A nanobody against a putative quinol monooxygenase

The target is a putative quinol monooxygenase from Actinomycetes.

Target sequence: MSLLQCRSVVAVKAGQWEAAKEVASEQVRDANQRPGTLVYEIYVDEPAHRLVQMAVYRDAEGWLSHSRSNPHAARYMTMVDLVSLEVHGDATPELKEILAGFGAAVILPSVSVTD

Starting nanobody, numbered sequentially along the chain: EVQLQASGGGLVQAGGSLRLSCAASGRTDSIYATAWFRQAPGKEREFVTAIRSYDGKTSYTDSVKGRFTISRDNAKNTVYLEMNSLKPEDTAVYYCATSFFFGPFVSDKEKDYNYWGQGTQVTVSS

Predicted starting complex, target first:
């Protein structure tokens, strides 16, 4: 079973920096309690006013479960612009369709572990 | 927690108009999208329209395009469905629902909606 690893960068809109960091902190707290979310961290690039999310999900269903249960997404999306989204691992057709809708997402499969 | 109150249903003649309201209370800052679904007697519940909270992007099922308009009043935490040129086929119980589901498009799938209001009956007579 291949883990799904995600990295995103968002640019925080003018006037929203402190509020966006607060929402990001709430997201980290909530995400680490979800069973299908194995790692969820958000790093602060203070000079650039950017937030870098790094997450590991058990599989594509873990990502979908996170998306369906994240109460902070609506508010967060008003504060930020997506700069990049990279997703690595074996995505399901449903997840690939969703990620393609974000435009600039990169989806790379796992290397095969065979002899 | 989000509570939803749907209202505005009633009896109207074909060709008439109605405006439905979906008032949200509780943790309304969690709402990513609000949708209307409908269920006619003996049929499965079907998607009608939805609006995304942060940018107002909308989606409509084909049978209502050009006749129905969804809108949101941010100050009142209320979503409206203006229904014009009503047909007997529009007769149904109309449900509003809200979603946390983060995605690039407004979802038309019931499973993506977390909280549901009670229905409001719309009856269109011929």
């Amino acid at each position: 079973m291949s883990l799904l690893q995600c990295r995103s960068v968002v640019a925080v809109k003018a006037g929203q920096w402190e509020a966006a960091k607060e929402v990001a902190s709430e997201q980290v707290r909530d995400a680490n309690q979800r069973p299908g979310t194995l790692v969820y961290e958000i790093y602060v690039d203070e000079p650039a006013h950017r937030l870098v999310q790094m997450a590991v999900y058990r599989d594509a269903e873990g990502w979908l479960s996170h998306s369906r249960s994240n109460p902070h997404a609506a508010r967060y999306m008003t504060m930020v612009d997506l700069v990049s989204l990279e997703v690595h691992g074996d995505a399901t057709p449903e997840l690939k369709e969703i990620l393609a809708g974000f435009g600039a997402a990169v989806i790379l499969p796992s290397v095969s572990v065979t002899d | 927690e989000v509570q939803l109150q749907a209202s505005g249903g009633g009896l109207v003649q074909a060709g008439g108009s109605l405006r439905l309201s979906c008032a949200a209370s509780g943790r309304t800052d969690s709402i990513y999208a609000t949708a209307w679904f409908r269920q006619a007697p003996g049929k499965e519940r079907e998607f009608v329209t939805a609006i995304r909270s942060y940018d107002g992007k909308t989606s409509y099922t084909d049978s209502v395009k050009g006749r129905f308009t969804i809108s949101r009043d941010n100050a009142k935490n209320t979503v409206y469905l203006e229904m014009n040129s009503l047909k007997p086929e529009d007769t149904a119980v109309y449900y509003c629902a809200t979603s946390f589901f983060f995605g690039p498009f407004v979802s038309d799938k019931e499973k993506d909606y977390n909280y549901w209001g009670q229905g409001t009956q719309v009856t269109v007579s011929s």

The structures are computed rather than measured, as is every verdict on whether a mutation strengthens, weakens or maintains binding.

1. What happens when N114G removes a side chain near the end of the binder's CDR3 loop? Predicted affinity falls relative to the starting design. N114 forms a hydrogen bond to the backbone of target R68, whereas glycine makes no lasting contact with the target. The missing bond is the likely cost, though glycine may also loosen the loop.

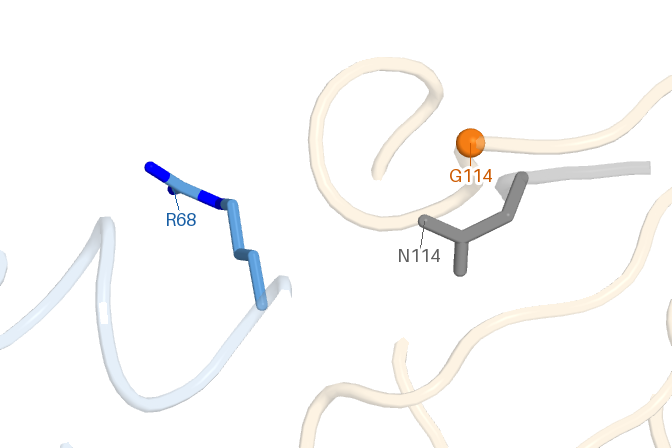
N114G beside target R68, with the old side chain in gray, the new one in orange and the target in blue. In every panel, a dashed line is a polar contact in that particular model; the text follows the consensus of the predictions, so the two can differ.

2. How does the binder respond to F105P, in the middle of CDR3? Predicted affinity is about unchanged, and the mutation is not kept. F105 rests against target G101, while the proline only grazes target E97. Elsewhere, binder F100 gains contact with target R68, and binder P104 loses contact with target I98. These shifts may offset one another, and the ring at 105 appears dispensable.

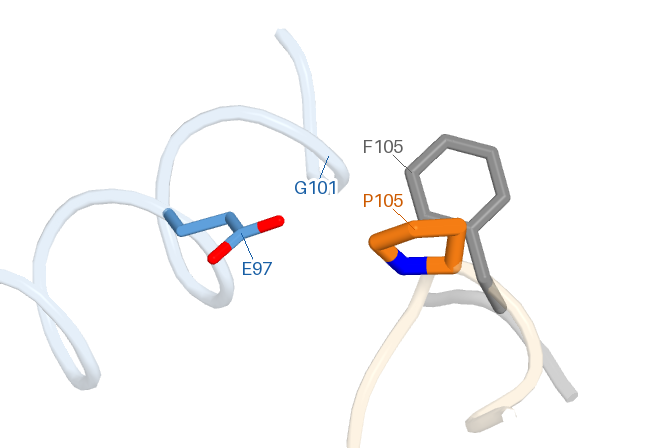
F105P with target residues E97 and G101.

3. What does F101L, an aromatic-to-aliphatic swap in CDR3, do? The mutant is a poorer predicted binder. F101 lies against target S67 and R68, and with leucine the binder cannot be placed reliably, so the new contacts are unknown. A flat ring can cover the long side chain of an arginine, which leucine may do less well.

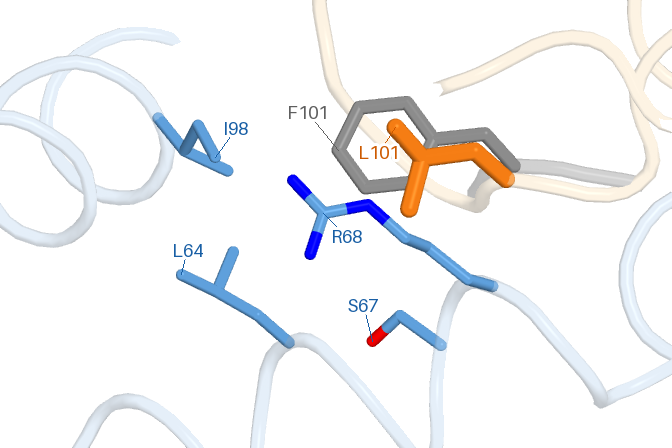
F101L among target residues L64, S67, R68 and I98.

4. Does adding a hydroxyl group in CDR3, through F105Y, make a difference? Predicted affinity holds roughly level, and phenylalanine stays. The tyrosine gives up the contact with target G101 and finds no consistent partner in its place. Together with the proline mutant, this suggests that the contact between position 105 and G101 contributes little.

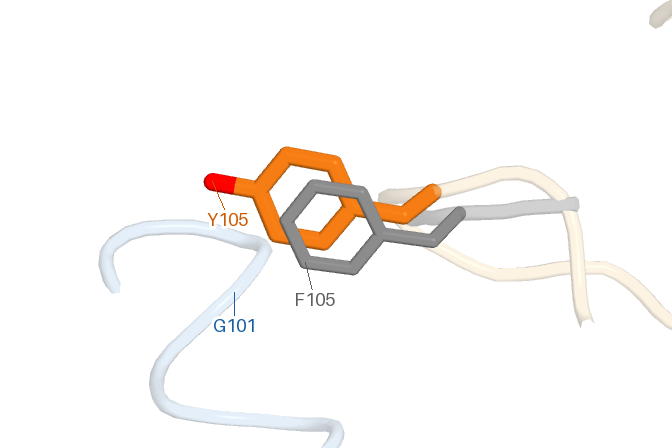
F105Y next to target G101.

5. What comes of F100P, early in CDR3? This mutant is predicted to bind about as well as the starting design and is not carried forward. F100 spans S69, N70 and P71 of the target, where a helix runs into a loop, but proline reaches only S69. Binder F102 and N114 also lose their hydrogen bonds to the target backbone at S67 and R68, respectively. The contacts do not explain why these losses are tolerated.

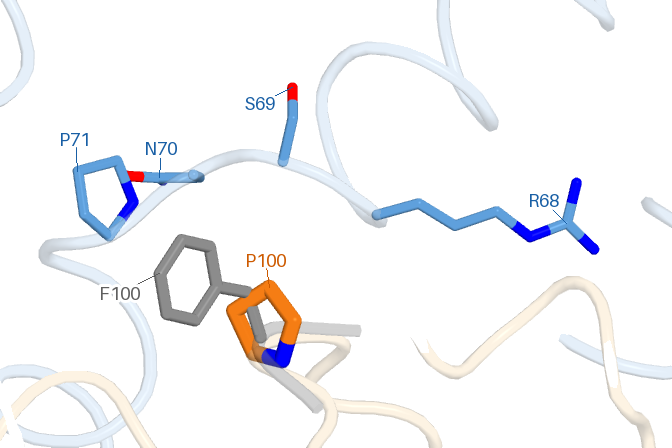
F100P with target residues R68, S69, N70 and P71.

6. How does D112T, which removes a negative charge from CDR3, fare? Predicted affinity falls sharply. D112 forms a salt bridge with target R68, and the threonine mutant yields no trustworthy model of the complex. Threonine can make hydrogen bonds but has no charge to pair with arginine, so the salt bridge is probably an important anchor.

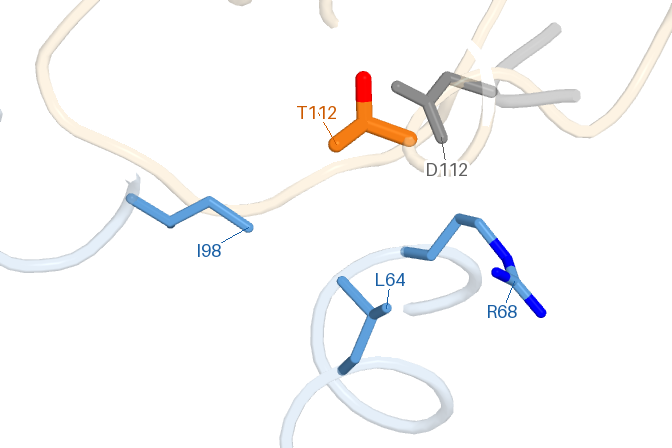
D112T with target residues L64, R68 and I98.

7. What if CDR3 takes an isoleucine, as F101I? The result is a far poorer predicted binder. The ring that met target S67 and R68 is gone, and the mutant's position on the target is uncertain. Isoleucine is hydrophobic, so that property alone seems insufficient here. Its branch next to the backbone may fit the site even less well than the shape of leucine does.

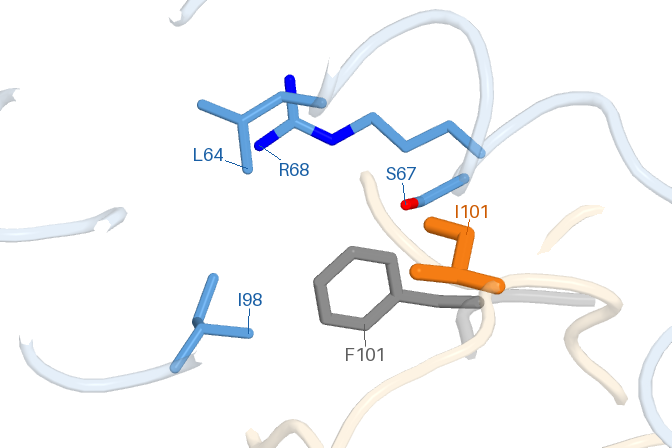
F101I among target residues L64, S67, R68 and I98.

8. What is the effect of an acid at the same position, F101D? Predicted affinity drops steeply. Aspartate could in principle pair with target R68, but no dependable binding arrangement emerges to replace the ring's contacts with S67 and R68. The site appears to need a broad nonpolar surface, and the arginine already has an acidic partner in binder D112.

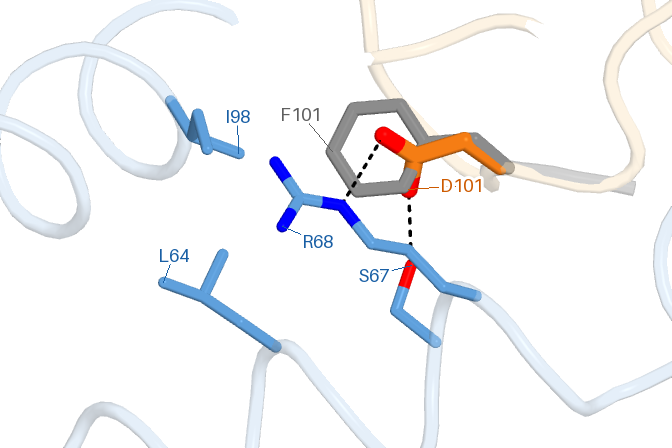
F101D alongside target L64, S67, R68 and I98.

9. Where does F102M, in the binder's CDR3, leave the design? Predicted affinity is much the same, so the starting design remains the best design so far. Binder F102 touches target A73, M77 and the target's own F102, and its backbone forms a hydrogen bond with that of target S67. Methionine retains only A73 and M77, while binder Y32 gains contact with M77. A flexible nonpolar chain seems adequate for this patch, perhaps with help from Y32.

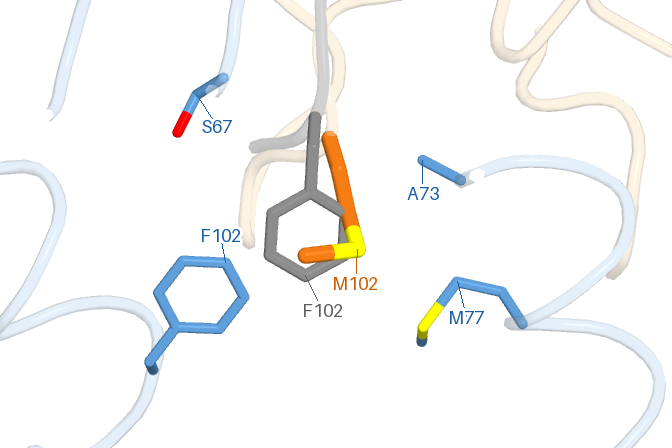
Binder mutation F102M with target residues S67, A73, M77 and F102.

10. What does leucine do early in CDR3, as F100L? Predicted affinity rises, and this mutant becomes the best design so far. Leucine keeps the contacts with target S69 and N70 but drops the one phenylalanine made with P71, so the contacts alone do not account for the gain. Since proline is also tolerated, the ring is apparently unnecessary, and leucine may sit more comfortably at the end of the target helix.

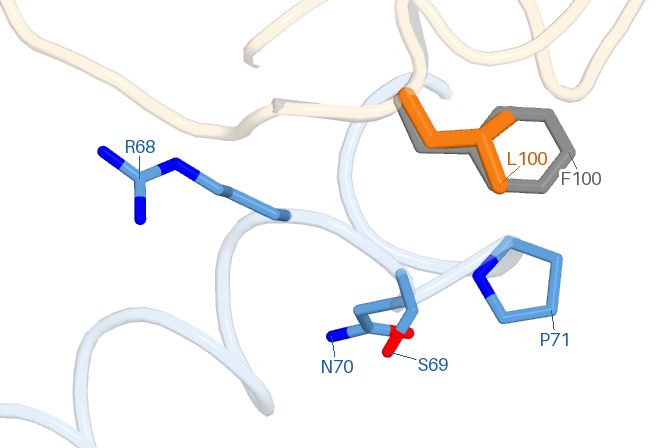
F100L with target residues R68, S69, N70 and P71.

11. With F100L in place, what follows from D29Y in CDR1? The mutant is a much poorer predicted binder than the best design so far. Aspartate and tyrosine both merely brush target A74 and R75, which leaves the size of the effect unexplained. The acid may be attracted to R75 at a distance, or it may help to shape CDR1.

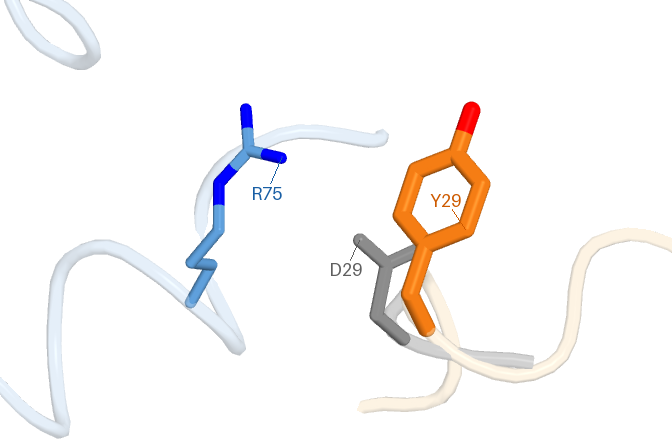
D29Y near target R75.

12. How does G103F, which adds a ring to CDR3, turn out? Predicted affinity declines. The glycine makes only glancing contact with target F102, whereas the new phenylalanine settles against target I98. An added hydrophobic contact is no guarantee of a gain: the rigid ring may crowd its neighbours or force the loop to adjust.

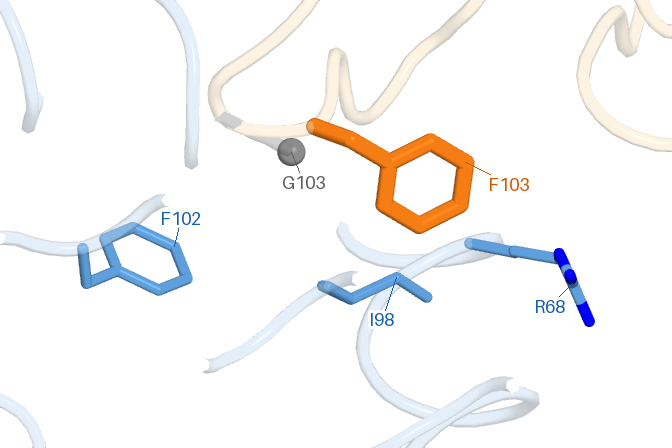
G103F with target residues R68, I98 and F102.

13. What about a ring at the next CDR3 position, P104F? This makes a far poorer predicted binder. P104 nestles against I98, G101 and F102 on a target helix, and the mutant has no convincing placement on the target. Proline is compact and restricts the backbone, so phenylalanine may spoil both the close fit and the shape of the loop.

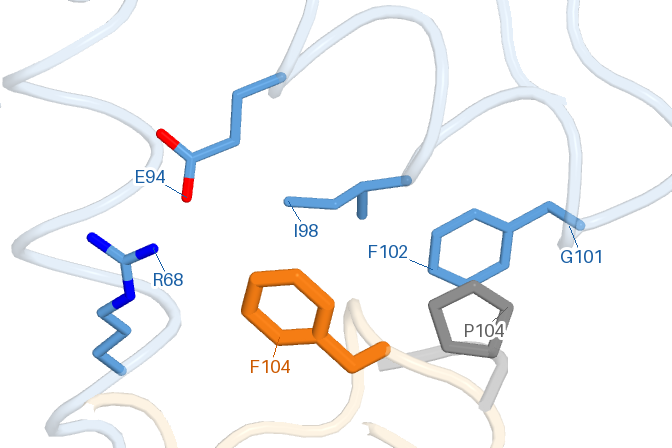
P104F with target residues R68, E94, I98, G101 and F102.

14. How does F101L behave now that its CDR3 neighbour is L100? Predicted affinity falls, as it did in the starting design. In the best design so far, F101 contacts target S67, R68 and I98. Leucine holds on to S67 and R68 but loses I98, while binder Y32 gains contact with target A73. The larger phenylalanine may be valuable because it bridges the helices that carry R68 and I98.

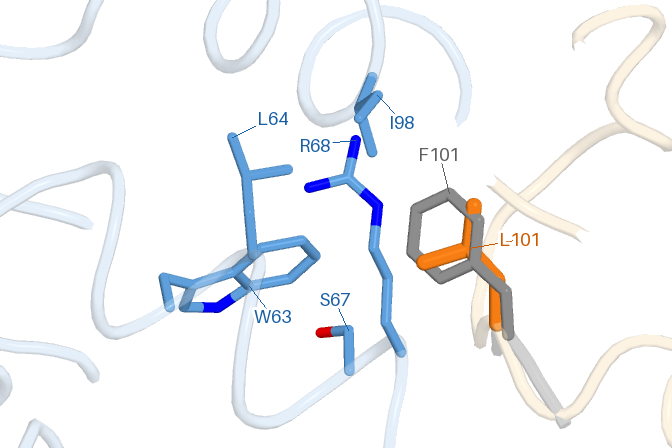
F101L among target residues W63, L64, S67, R68 and I98.

15. What results from trimming a CDR3 side chain with D112A? Predicted affinity falls a long way. Alanine cannot form the salt bridge to target R68, and the modelled complex is too uncertain for new contacts to be read. Threonine and alanine differ in size and polarity yet fare alike, which points to the lost charge as the shared cause.

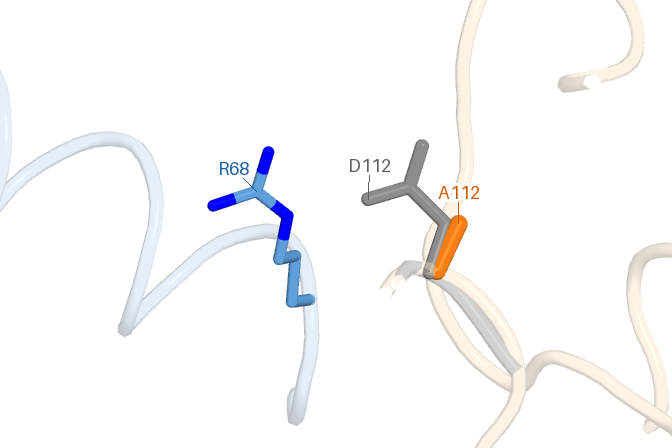
D112A laid onto the earlier design's pose, with target R68.

16. How does F101Y, which keeps the CDR3 ring and adds a hydroxyl, compare? It is a poorer predicted binder than the best design so far. Of the contacts that phenylalanine makes with target S67, R68 and I98, tyrosine retains only R68, while binder F102 now leans on S67. The hydroxyl may be too polar or need too much room, displacing the ring, so aromatic character alone does not seem to be enough.

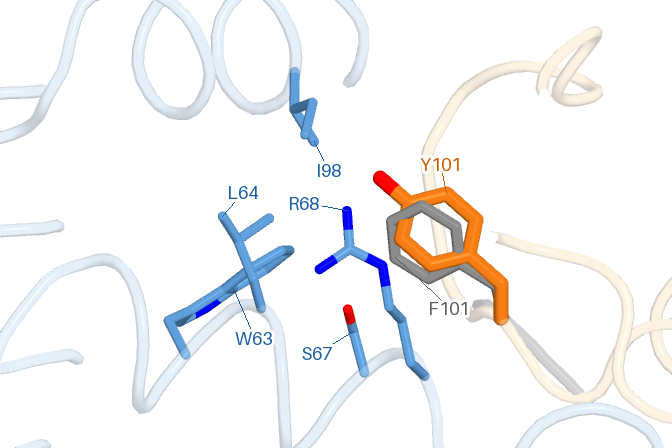
F101Y among target residues W63, L64, S67, R68 and I98.

17. What happens when G103L puts an aliphatic side chain into CDR3? Predicted affinity rises, and the mutation is kept alongside F100L. Where glycine only skimmed target F102, leucine presses against target I98. Binder F101 also gains contact with target W63, while binder Y32 comes away from target A74. Phenylalanine at 103 reaches I98 too but lowers predicted affinity, so the benefit probably depends on the smaller, more adaptable shape of leucine.

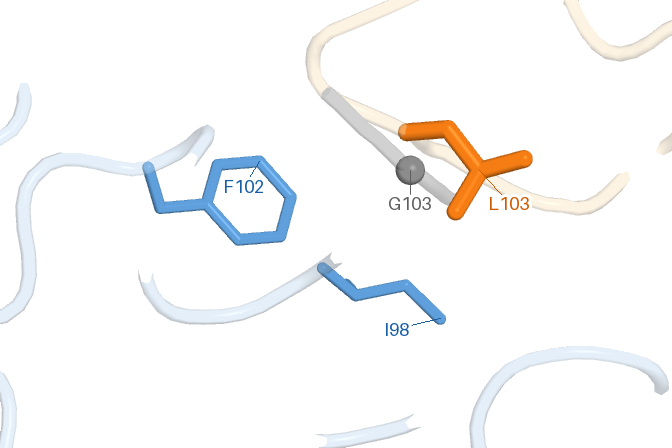
G103L with target residues I98 and F102.

The best design overall carries F100L and G103L. It is a far better predicted binder than the starting design, although confidence in its modelled interface is only moderate.

Final sequence: EVQLQASGGGLVQAGGSLRLSCAASGRTDSIYATAWFRQAPGKEREFVTAIRSYDGKTSYTDSVKGRFTISRDNAKNTVYLEMNSLKPEDTAVYYCATSLFFLPFVSDKEKDYNYWGQGTQVTVSS

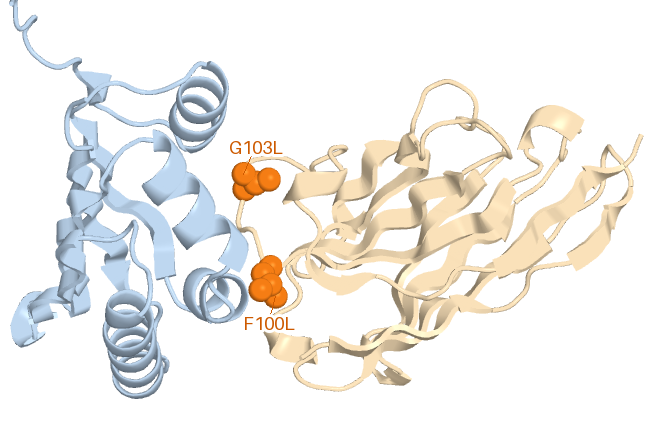
The whole final complex, with the target in pale blue, the binder in pale orange and the side chains changed by F100L and G103L as orange spheres.

What does this target want from a binder? The predictions favor a CDR3 that lays nonpolar side chains across the target helices bearing R68 and I98. Binder position 101 prefers phenylalanine, which in the final model touches target W63, S67 and R68. Leucine is the best residue tried at 100, against target S69 to P71, and at 103, against target I98. Proline is favored at 104, against target I98, G101 and F102.

The predictions also favor a polar grip on target R68, with binder D112 pairing with its charge and binder N114 bonding to its backbone. Binder K111 forms a salt bridge with target E94, and in the final model binder R27 forms a hydrogen bond with target H72, but no mutant tests either. There is some freedom at binder 102, which accepts methionine, and at 105, which accepts proline or tyrosine. The changes to avoid in the binder are neutralizing D112, replacing F101, cutting N114 to glycine, and placing a bulky aromatic ring at 29, 103 or 104.